The target is a YdhG-like domain-containing protein from Acidithiobacillus.

Target sequence: METAIMKSYPANFGQLAYNHDNKKRFLDESAKLLRAVAKAFPWMTGKVSKNPAGIAVGGAVYLHLEHPDKSRGILVTITHSACGGRSDGVLCYAQHRLPDIRGKLTRIPVSVPNRYLDISPEAITHAVQRMLTETVL

Starting nanobody, numbered sequentially along the chain: QVQLQESGGGLVQPGGSLRLSCAASGSIEPFDIMGWYRQPPGKQREWVATILLYGSTMYADSVKGRFAISRDNAKNTVYLQMNDLKPEDTAVYYCNAIDVDDDSWGQGTQVTVSS

Predicted structure:
């Protein structure tokens, strides 16, 4: 019988004390999760970046998915808004990105409602898949 | 640790069908993302199809309407039903399983479509 592998994104980040070690762990684990999501879209360019923010402000991790022809992109954000409080928790959401009038994908997402998501590779990948089938004007 | 085992490959005439299977071991829980890739002779590995934990699917344009991916979470197994096979479908087919901690690959199974 083969040894089973326990797998989880730590669900308790929003409950952990705000300090440098917990922020680093949040950024690292969130980046690992978003890298797994990126692998589900091998026809796209996926880049993961971290924004550790200042000491008094929570961090964020981004997945930038771009079509190779730059016709569109999707930005996925995992953020820990831990400034002084337990109430801010961890949020995940996705946004469309479209090229500007010069054909360049900008960092600034298209003005559509955020898609707030459960923090798992399956939930995030599913949401991205659905967004890719949408018509965005 | 996690091991993926493909089966079901073989030699088939154009227009024929094959069903590939990939059983995962070494994990209690089903993988979030499972998929099939293929490596044609002399080319790089290319994506074929993906299935998510709860059944959502995605396909490469070259196989849409001919291939169907499915999974059985109780058996921790993913399948690829390949219909209307063409010579360009000749490749080694690889199973892939992804979650937060793992990006696991099988050893591959040869599919040959020969007139």
């Amino acid at each position: 019988m083969e040894t089973a592998i326990m797998k989880s994104y730590p669900a308790n980040f929003g409950q952990l004390a705000y300090n440098h070690d917990n922020k680093k762990r949040f950024l690292d684990e969130s980046a690992k999760l978003l890298r797994a999501v990126a692998k589900a879209f091998p026809w796209m360019t996926g880049k993961v970046s971290k924004n550790p923010a200042g000491i008094a402000v929570g961090g964020a991790v981004y997945l930038h998915l771009e079509h190779p022809d730059k016709s569109r992109g999707i930005l996925v954000t995992i953020t820990h808004s831990a400034c002084g409080g337990r109430s801010d928790g961890v949020l995940c959401y996705a946004q469309h990105r479209l090229p500007d009038i010069r054909g360049k994908l900008t960092r600034i997402p298209v003005s559509v409602p955020n898609r707030y998501l459960d923090i798992s590779p399956e939930a995030i990948t599913h949401a991205v898949q659905r967004m890719l089938t949408e018509t965005v004007l | 640790q996690v091991q993926l085992q493909e089966s079901g490959g073989g030699l088939v005439q154009p227009g024929g069908s094959l069903r590939l299977s990939c059983a995962a071991s070494g994990s209690i829980e089903p993988f979030d993302i499972m998929g099939w890739y293929r490596q044609p002779p002399g080319k790089q590995r290319e994506w074929v199809a993906t299935i998510l934990l709860y059944g959502s699917t995605m396909y490469a344009d070259s196989v849409k309407g001919r291939f169907a991916i499915s999974r059985d979470n109780a058996k921790n197994t993913v399948y690829l039903q390949m219909n209307d096979l063409k010579p360009e479908d000749t490749a080694v087919y690889y199973c892939n399983a992804i979650d937060v901690d793992d990006d696991s690959w099988g050893q591959g199974t040869q599919v040959t479509v020969s007139s």

All structures and binding effects described here are computed, not measured.

Trial 1 makes S27Q and D32Y in the binder's CDR1. S27 has no stable contact, while D32 rests against target P121 and E122. With both in place, predicted binding falls. The variant has no reliable pose; a bulky ring may fit poorly at position 32, but neither mutation is isolated.

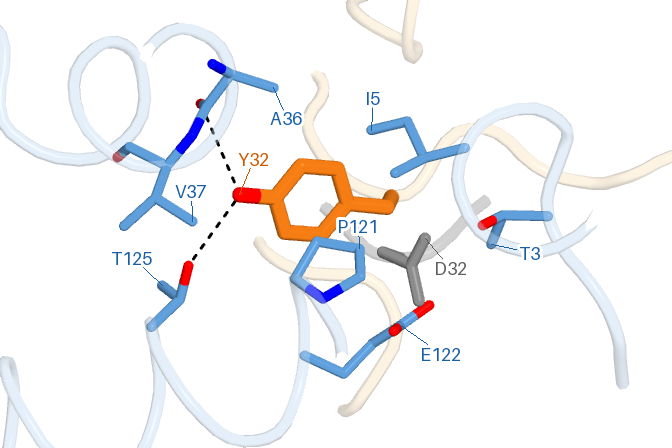
D32Y near target P121 and E122, with the old side chain gray, the new one orange and target residues blue. Only one of the repeated predictions is pictured each time, with dashes for its possible hydrogen bonds; the discussion ignores those that don't recur across predictions.

Trial 2 pairs T57Y in CDR2 with V100D in CDR3. The T57 backbone hydrogen-bonds to target Q129, and V100 lies against target K32, L33 and P121. Carrying these mutations, the binder is predicted to bind far worse than the running best. No dependable pose emerges. A charge beside leucine and proline is plausibly costly, though Y57 may contribute.

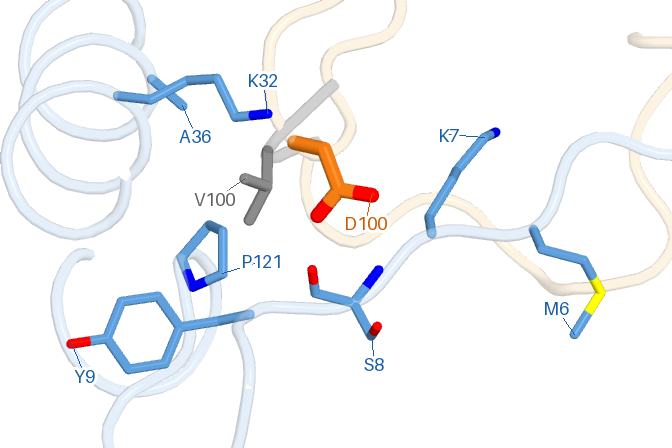
V100D overlaid on the earlier pose, near target K32, A36 and P121.

Trial 3 combines G26L in CDR1 with D103W in CDR3. G26 has no lasting contact, whereas D103 forms a salt bridge with target K39. Adding the pair should make binding much weaker. The binder's placement becomes uncertain. Tryptophan cannot keep the salt bridge, and losing glycine could also strain CDR1.

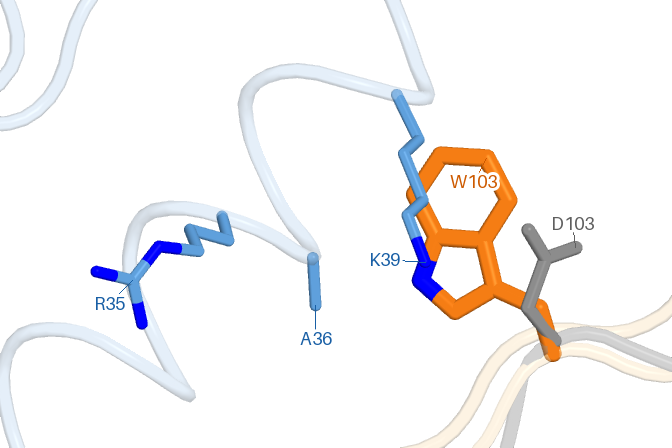
D103W overlaid on the earlier pose, near target R35, A36 and K39.

Trial 4 makes D101E and D102R in CDR3, where the aspartates form salt bridges with target K32 and K7, respectively. When these are introduced, the modelled complex is about as tight as before, and the starting design is retained. E101 keeps the K32 bridge and reaches target M6, R102 has no stable partner, and binder S56 gains a hydrogen bond to target Q129. The bridge from position 102 seems dispensable, or the gains offset its loss.

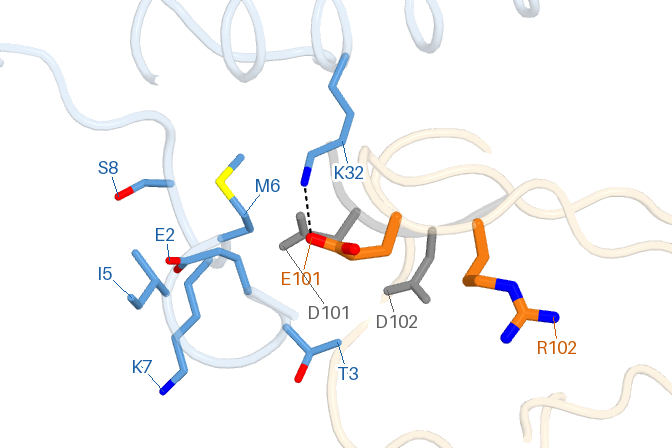
D101E and D102R near target M6, K7 and K32.

Trial 5 joins Y54S in CDR2 to D99N in CDR3. Y54 leans on target E122, and D99 only grazes target K7 and A36. Should these be adopted, the target is expected to be held far more weakly. The pose is unresolved. Losing the ring, the negative charge near K7, or both could be responsible.

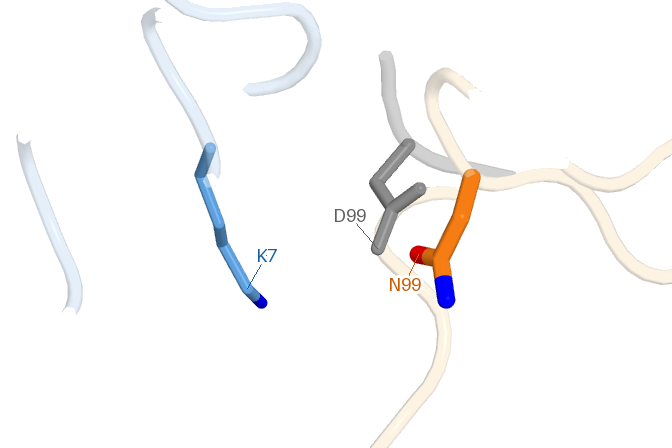
D99N beside target K7.

Trial 6 tests M58Y in CDR2, where methionine fits against target F41, W43 and Q129. This variant is predicted to bind the target far worse, and it has no reliable pose. A rigid tyrosine probably cannot adapt to this aromatic patch as the flexible methionine does.

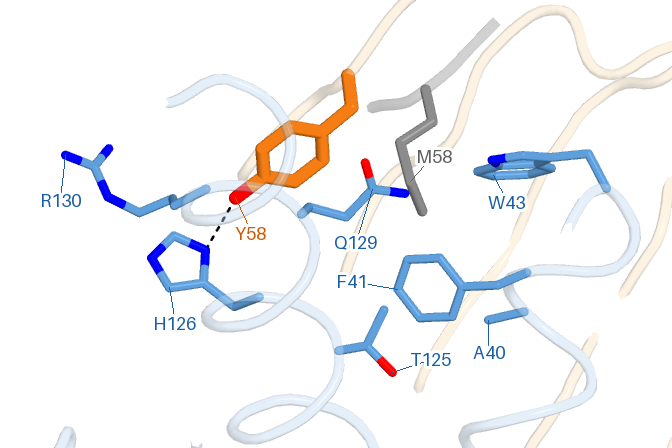
M58Y among target F41, W43 and Q129.

Trial 7 makes I98E and V100Y in CDR3. I98 contacts target A36 and K39, and V100 contacts target K32, L33 and P121. With both in place, predicted binding falls sharply. No trustworthy complex is obtained. Glutamate removes a hydrophobic contact with the target helix and tyrosine may crowd position 100, but their effects cannot be separated.

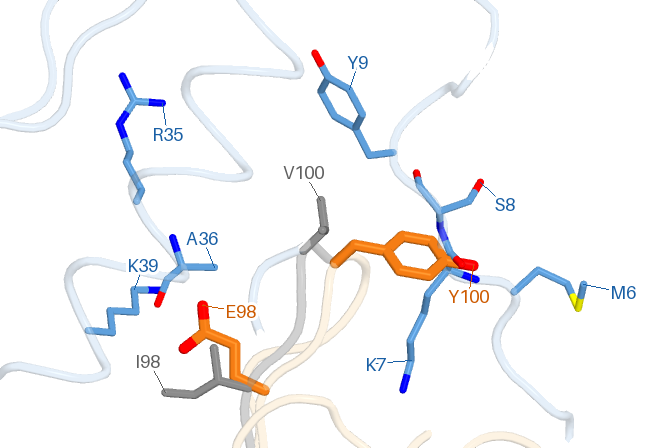
V100Y and I98E overlaid on the earlier pose, near target Y9, A36 and K39.

Trial 8 makes S27T and E29F in CDR1. S27 has no steady partner, and binder E29 only brushes target K7. Carrying these, the binder is predicted to bind better than the running best, and both are carried forward. T27 still has no partner and F29 only brushes K7, so the contacts do not explain the gain.

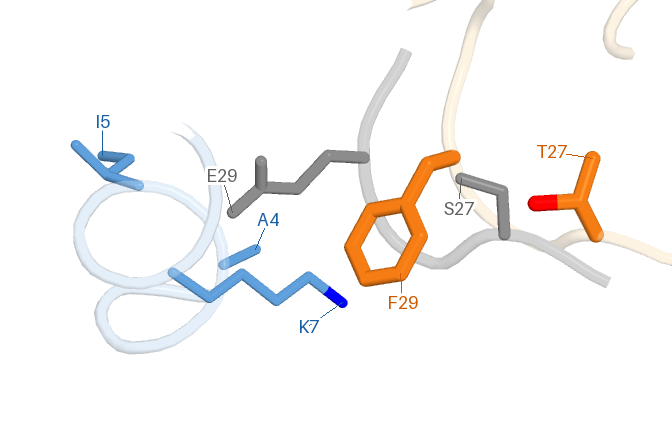
E29F and S27T near target A4, I5 and K7.

Trial 9 pairs L52S in CDR2 with D103L in CDR3. L52 sits against target E122, T125 and H126, and D103 bridges to target K39. Adding the pair should make binding much weaker. The model gives no dependable pose. Serine offers little surface for packing and leucine cannot pair with a lysine's charge, so either loss could matter.

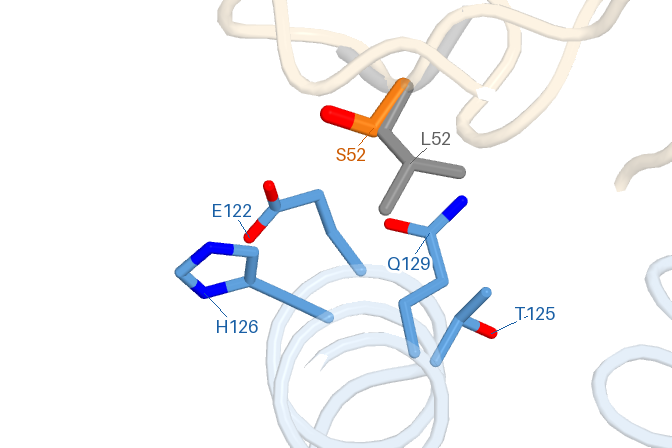
L52S overlaid on the earlier pose, near target E122, T125 and H126.

Trial 10 combines D32W in CDR1 with V100I in CDR3. In the running best, both original residues touch target P121, and V100 also touches target L33. When these are introduced, the modelled complex is far weaker, with no settled pose. As in trial 1, an aromatic ring at binder position 32 may be too bulky, although this pair alone cannot establish that.

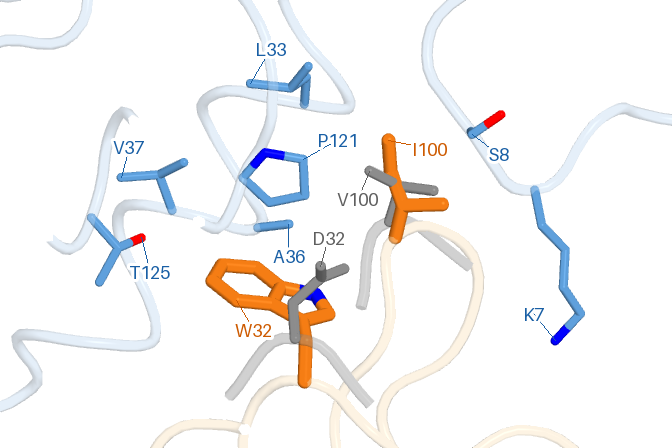
V100I and D32W near target K7, L33 and P121.

Trial 11 makes L52R in CDR2 and D101T in CDR3. L52 contacts target E122, T125 and H126, and D101 forms a salt bridge with target K32. Should these be adopted, the target is expected to be held far more weakly. Placement is again uncertain. Arginine may not fit the leucine's space, and threonine gives up the charge pairing that glutamate preserves in trial 4.

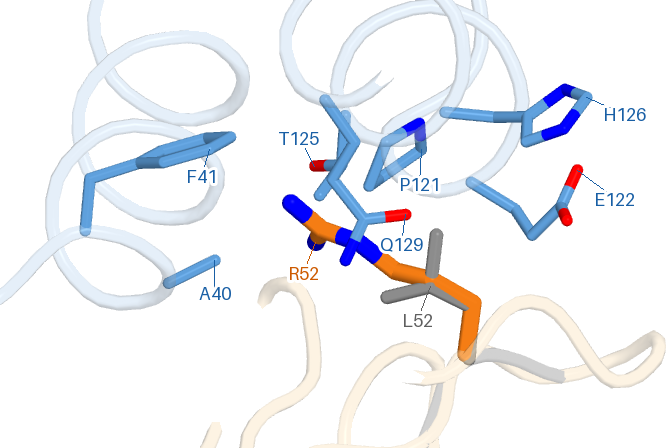
L52R overlaid on the earlier pose, near target E122, T125 and H126.

Trial 12 tests V100I alone, at the CDR3 valine that touches target L33 and P121. This variant is predicted to bind the target better and becomes the running best. I100 contacts target Y9 and L33, suggesting that one extra carbon fills the hydrophobic site more fully. The result also points to D32W as the liability in trial 10.

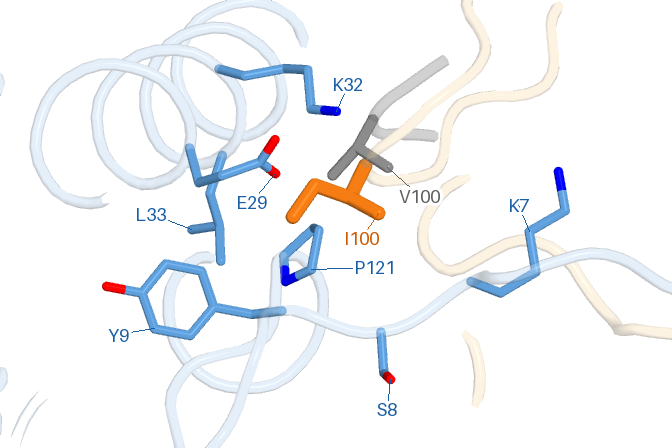
V100I among target Y9, K32, L33 and P121.

Trial 13 pairs P30T in CDR1 with D102Y in CDR3. P30 has no stable contact, and D102 bridges to target K7. With both in place, predicted binding rises, and both are kept. T30 makes a backbone hydrogen bond to K7, while Y102 only grazes target I5. Binder D32 gains a salt bridge to K7, I100 contacts target P121, and D101 settles against target K32. Replacing proline may let CDR1 engage K7 in place of D102, though neither mutation is tested alone.

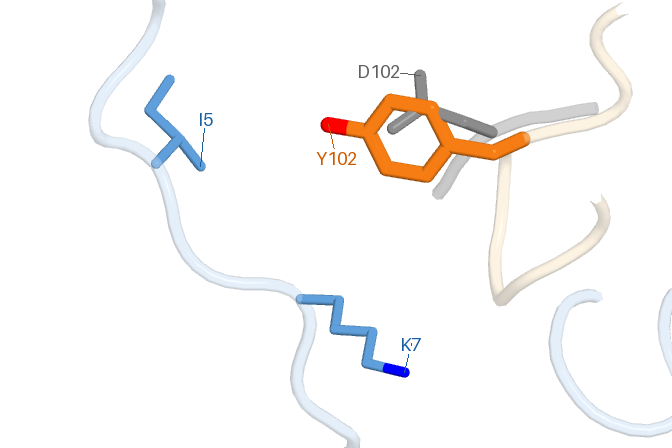
D102Y near target I5 and K7.

Trial 14 tests Y54F in CDR2, where tyrosine rests on target E122. Carrying Y54F, the binder is predicted to bind like the running best, which remains unchanged. F54 keeps the same contact, so the hydroxyl appears to add little.

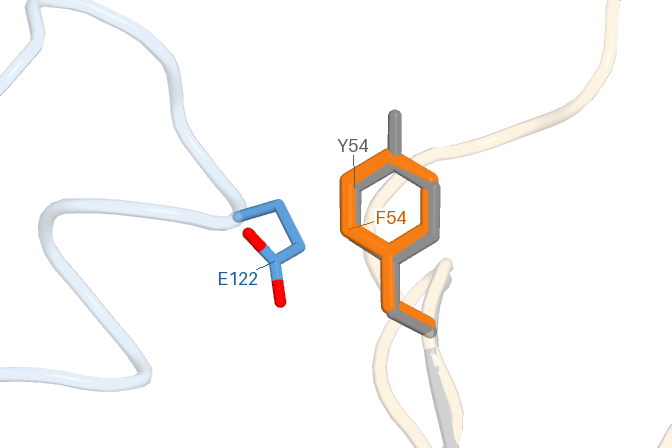
Y54F beside target E122.

Trial 15 makes D99N and I100M in CDR3. D99 now forms a salt bridge with target K7, and I100 contacts target Y9, K32, L33 and P121. Adding the pair should make binding weaker. N99 only grazes target A36, and M100 keeps its neighbours except K32. The bonds from binder T30 and D32 to K7 disappear, as does D101's packing against K32, although binder L53 reaches target M6. Removing the D99 charge may unsettle the network around K7, but methionine could share the cost.

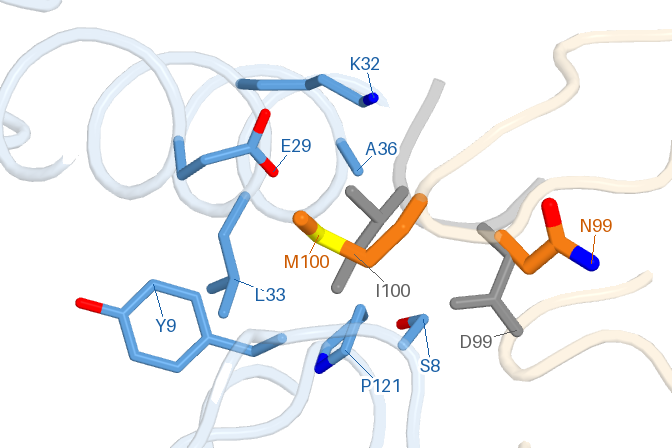
I100M and D99N near target Y9, K32, L33, A36 and P121.

Trial 16 tests L52M in CDR2, where leucine lies against target T125 and H126. When it is introduced, the modelled complex is far weaker and has no reliable pose. Since methionine is also hydrophobic, leucine's branched shape seems to matter, consistent with the serine and arginine variants.

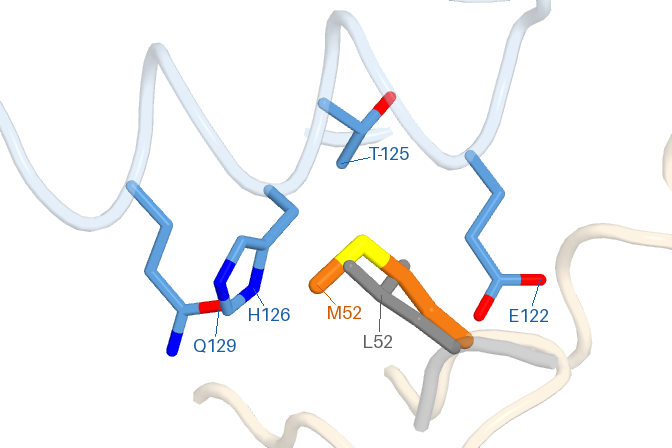
L52M near target E122, T125, H126 and Q129.

Trial 17 tests Y54H, at the CDR2 tyrosine that contacts target E122. Should it be adopted, the target is expected to be held far more weakly. H54 keeps the contact and adds a hydrogen bond to E122, and binder M58 gains contact with target F41, so the contacts do not explain the loss. Alongside the phenylalanine and serine variants, this suggests a preference for a larger, less polar ring.

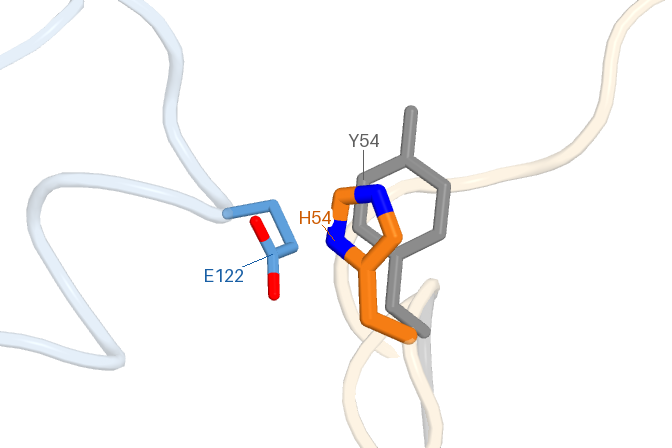
Y54H beside target E122.

The best design overall is that of trial 13, carrying S27T, E29F, P30T, V100I and D102Y. Its modelled interface is confident, and it is predicted to bind far better than the starting nanobody.

Final sequence: QVQLQESGGGLVQPGGSLRLSCAASGTIFTFDIMGWYRQPPGKQREWVATILLYGSTMYADSVKGRFAISRDNAKNTVYLQMNDLKPEDTAVYYCNAIDIDYDSWGQGTQVTVSS

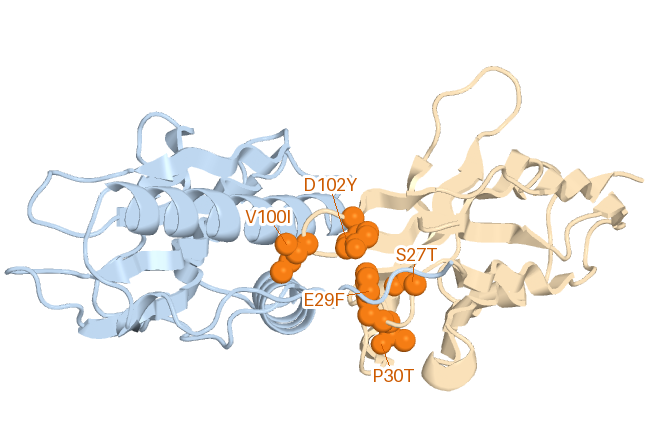
The final complex, with the target pale blue, the binder pale orange and the changed side chains as orange spheres.

Against this target, the predictions favor closely fitted hydrophobic side chains together with acidic partners for its lysines. Binder position 100 does best with isoleucine against target Y9, K32, L33 and P121. Position 52 favors leucine against target T125 and H126, position 58 favors methionine over tyrosine beside target Q129, and position 54 accepts tyrosine or phenylalanine on target E122. Binder I98 covers target A36 and K39, while framework Y37 and W47, which are never varied, cover the target's P42–W43 loop.

The favored design places binder D32 and D99 on target K7, supported by the T30 backbone, with D101 on target K32 and D103 on target K39. Glutamate also appears acceptable at 101, and position 102 need not be acidic. Binder I28 and F29 add nonpolar contact around target M6.

The predictions most clearly disfavor L52M, Y54H and M58Y, each tested alone, and by inference D32W. On the weaker evidence of paired mutations, they also argue against tyrosine at 32, a charge at 98, a charge or ring at 100, and removing the acids at 99, 101 or 103.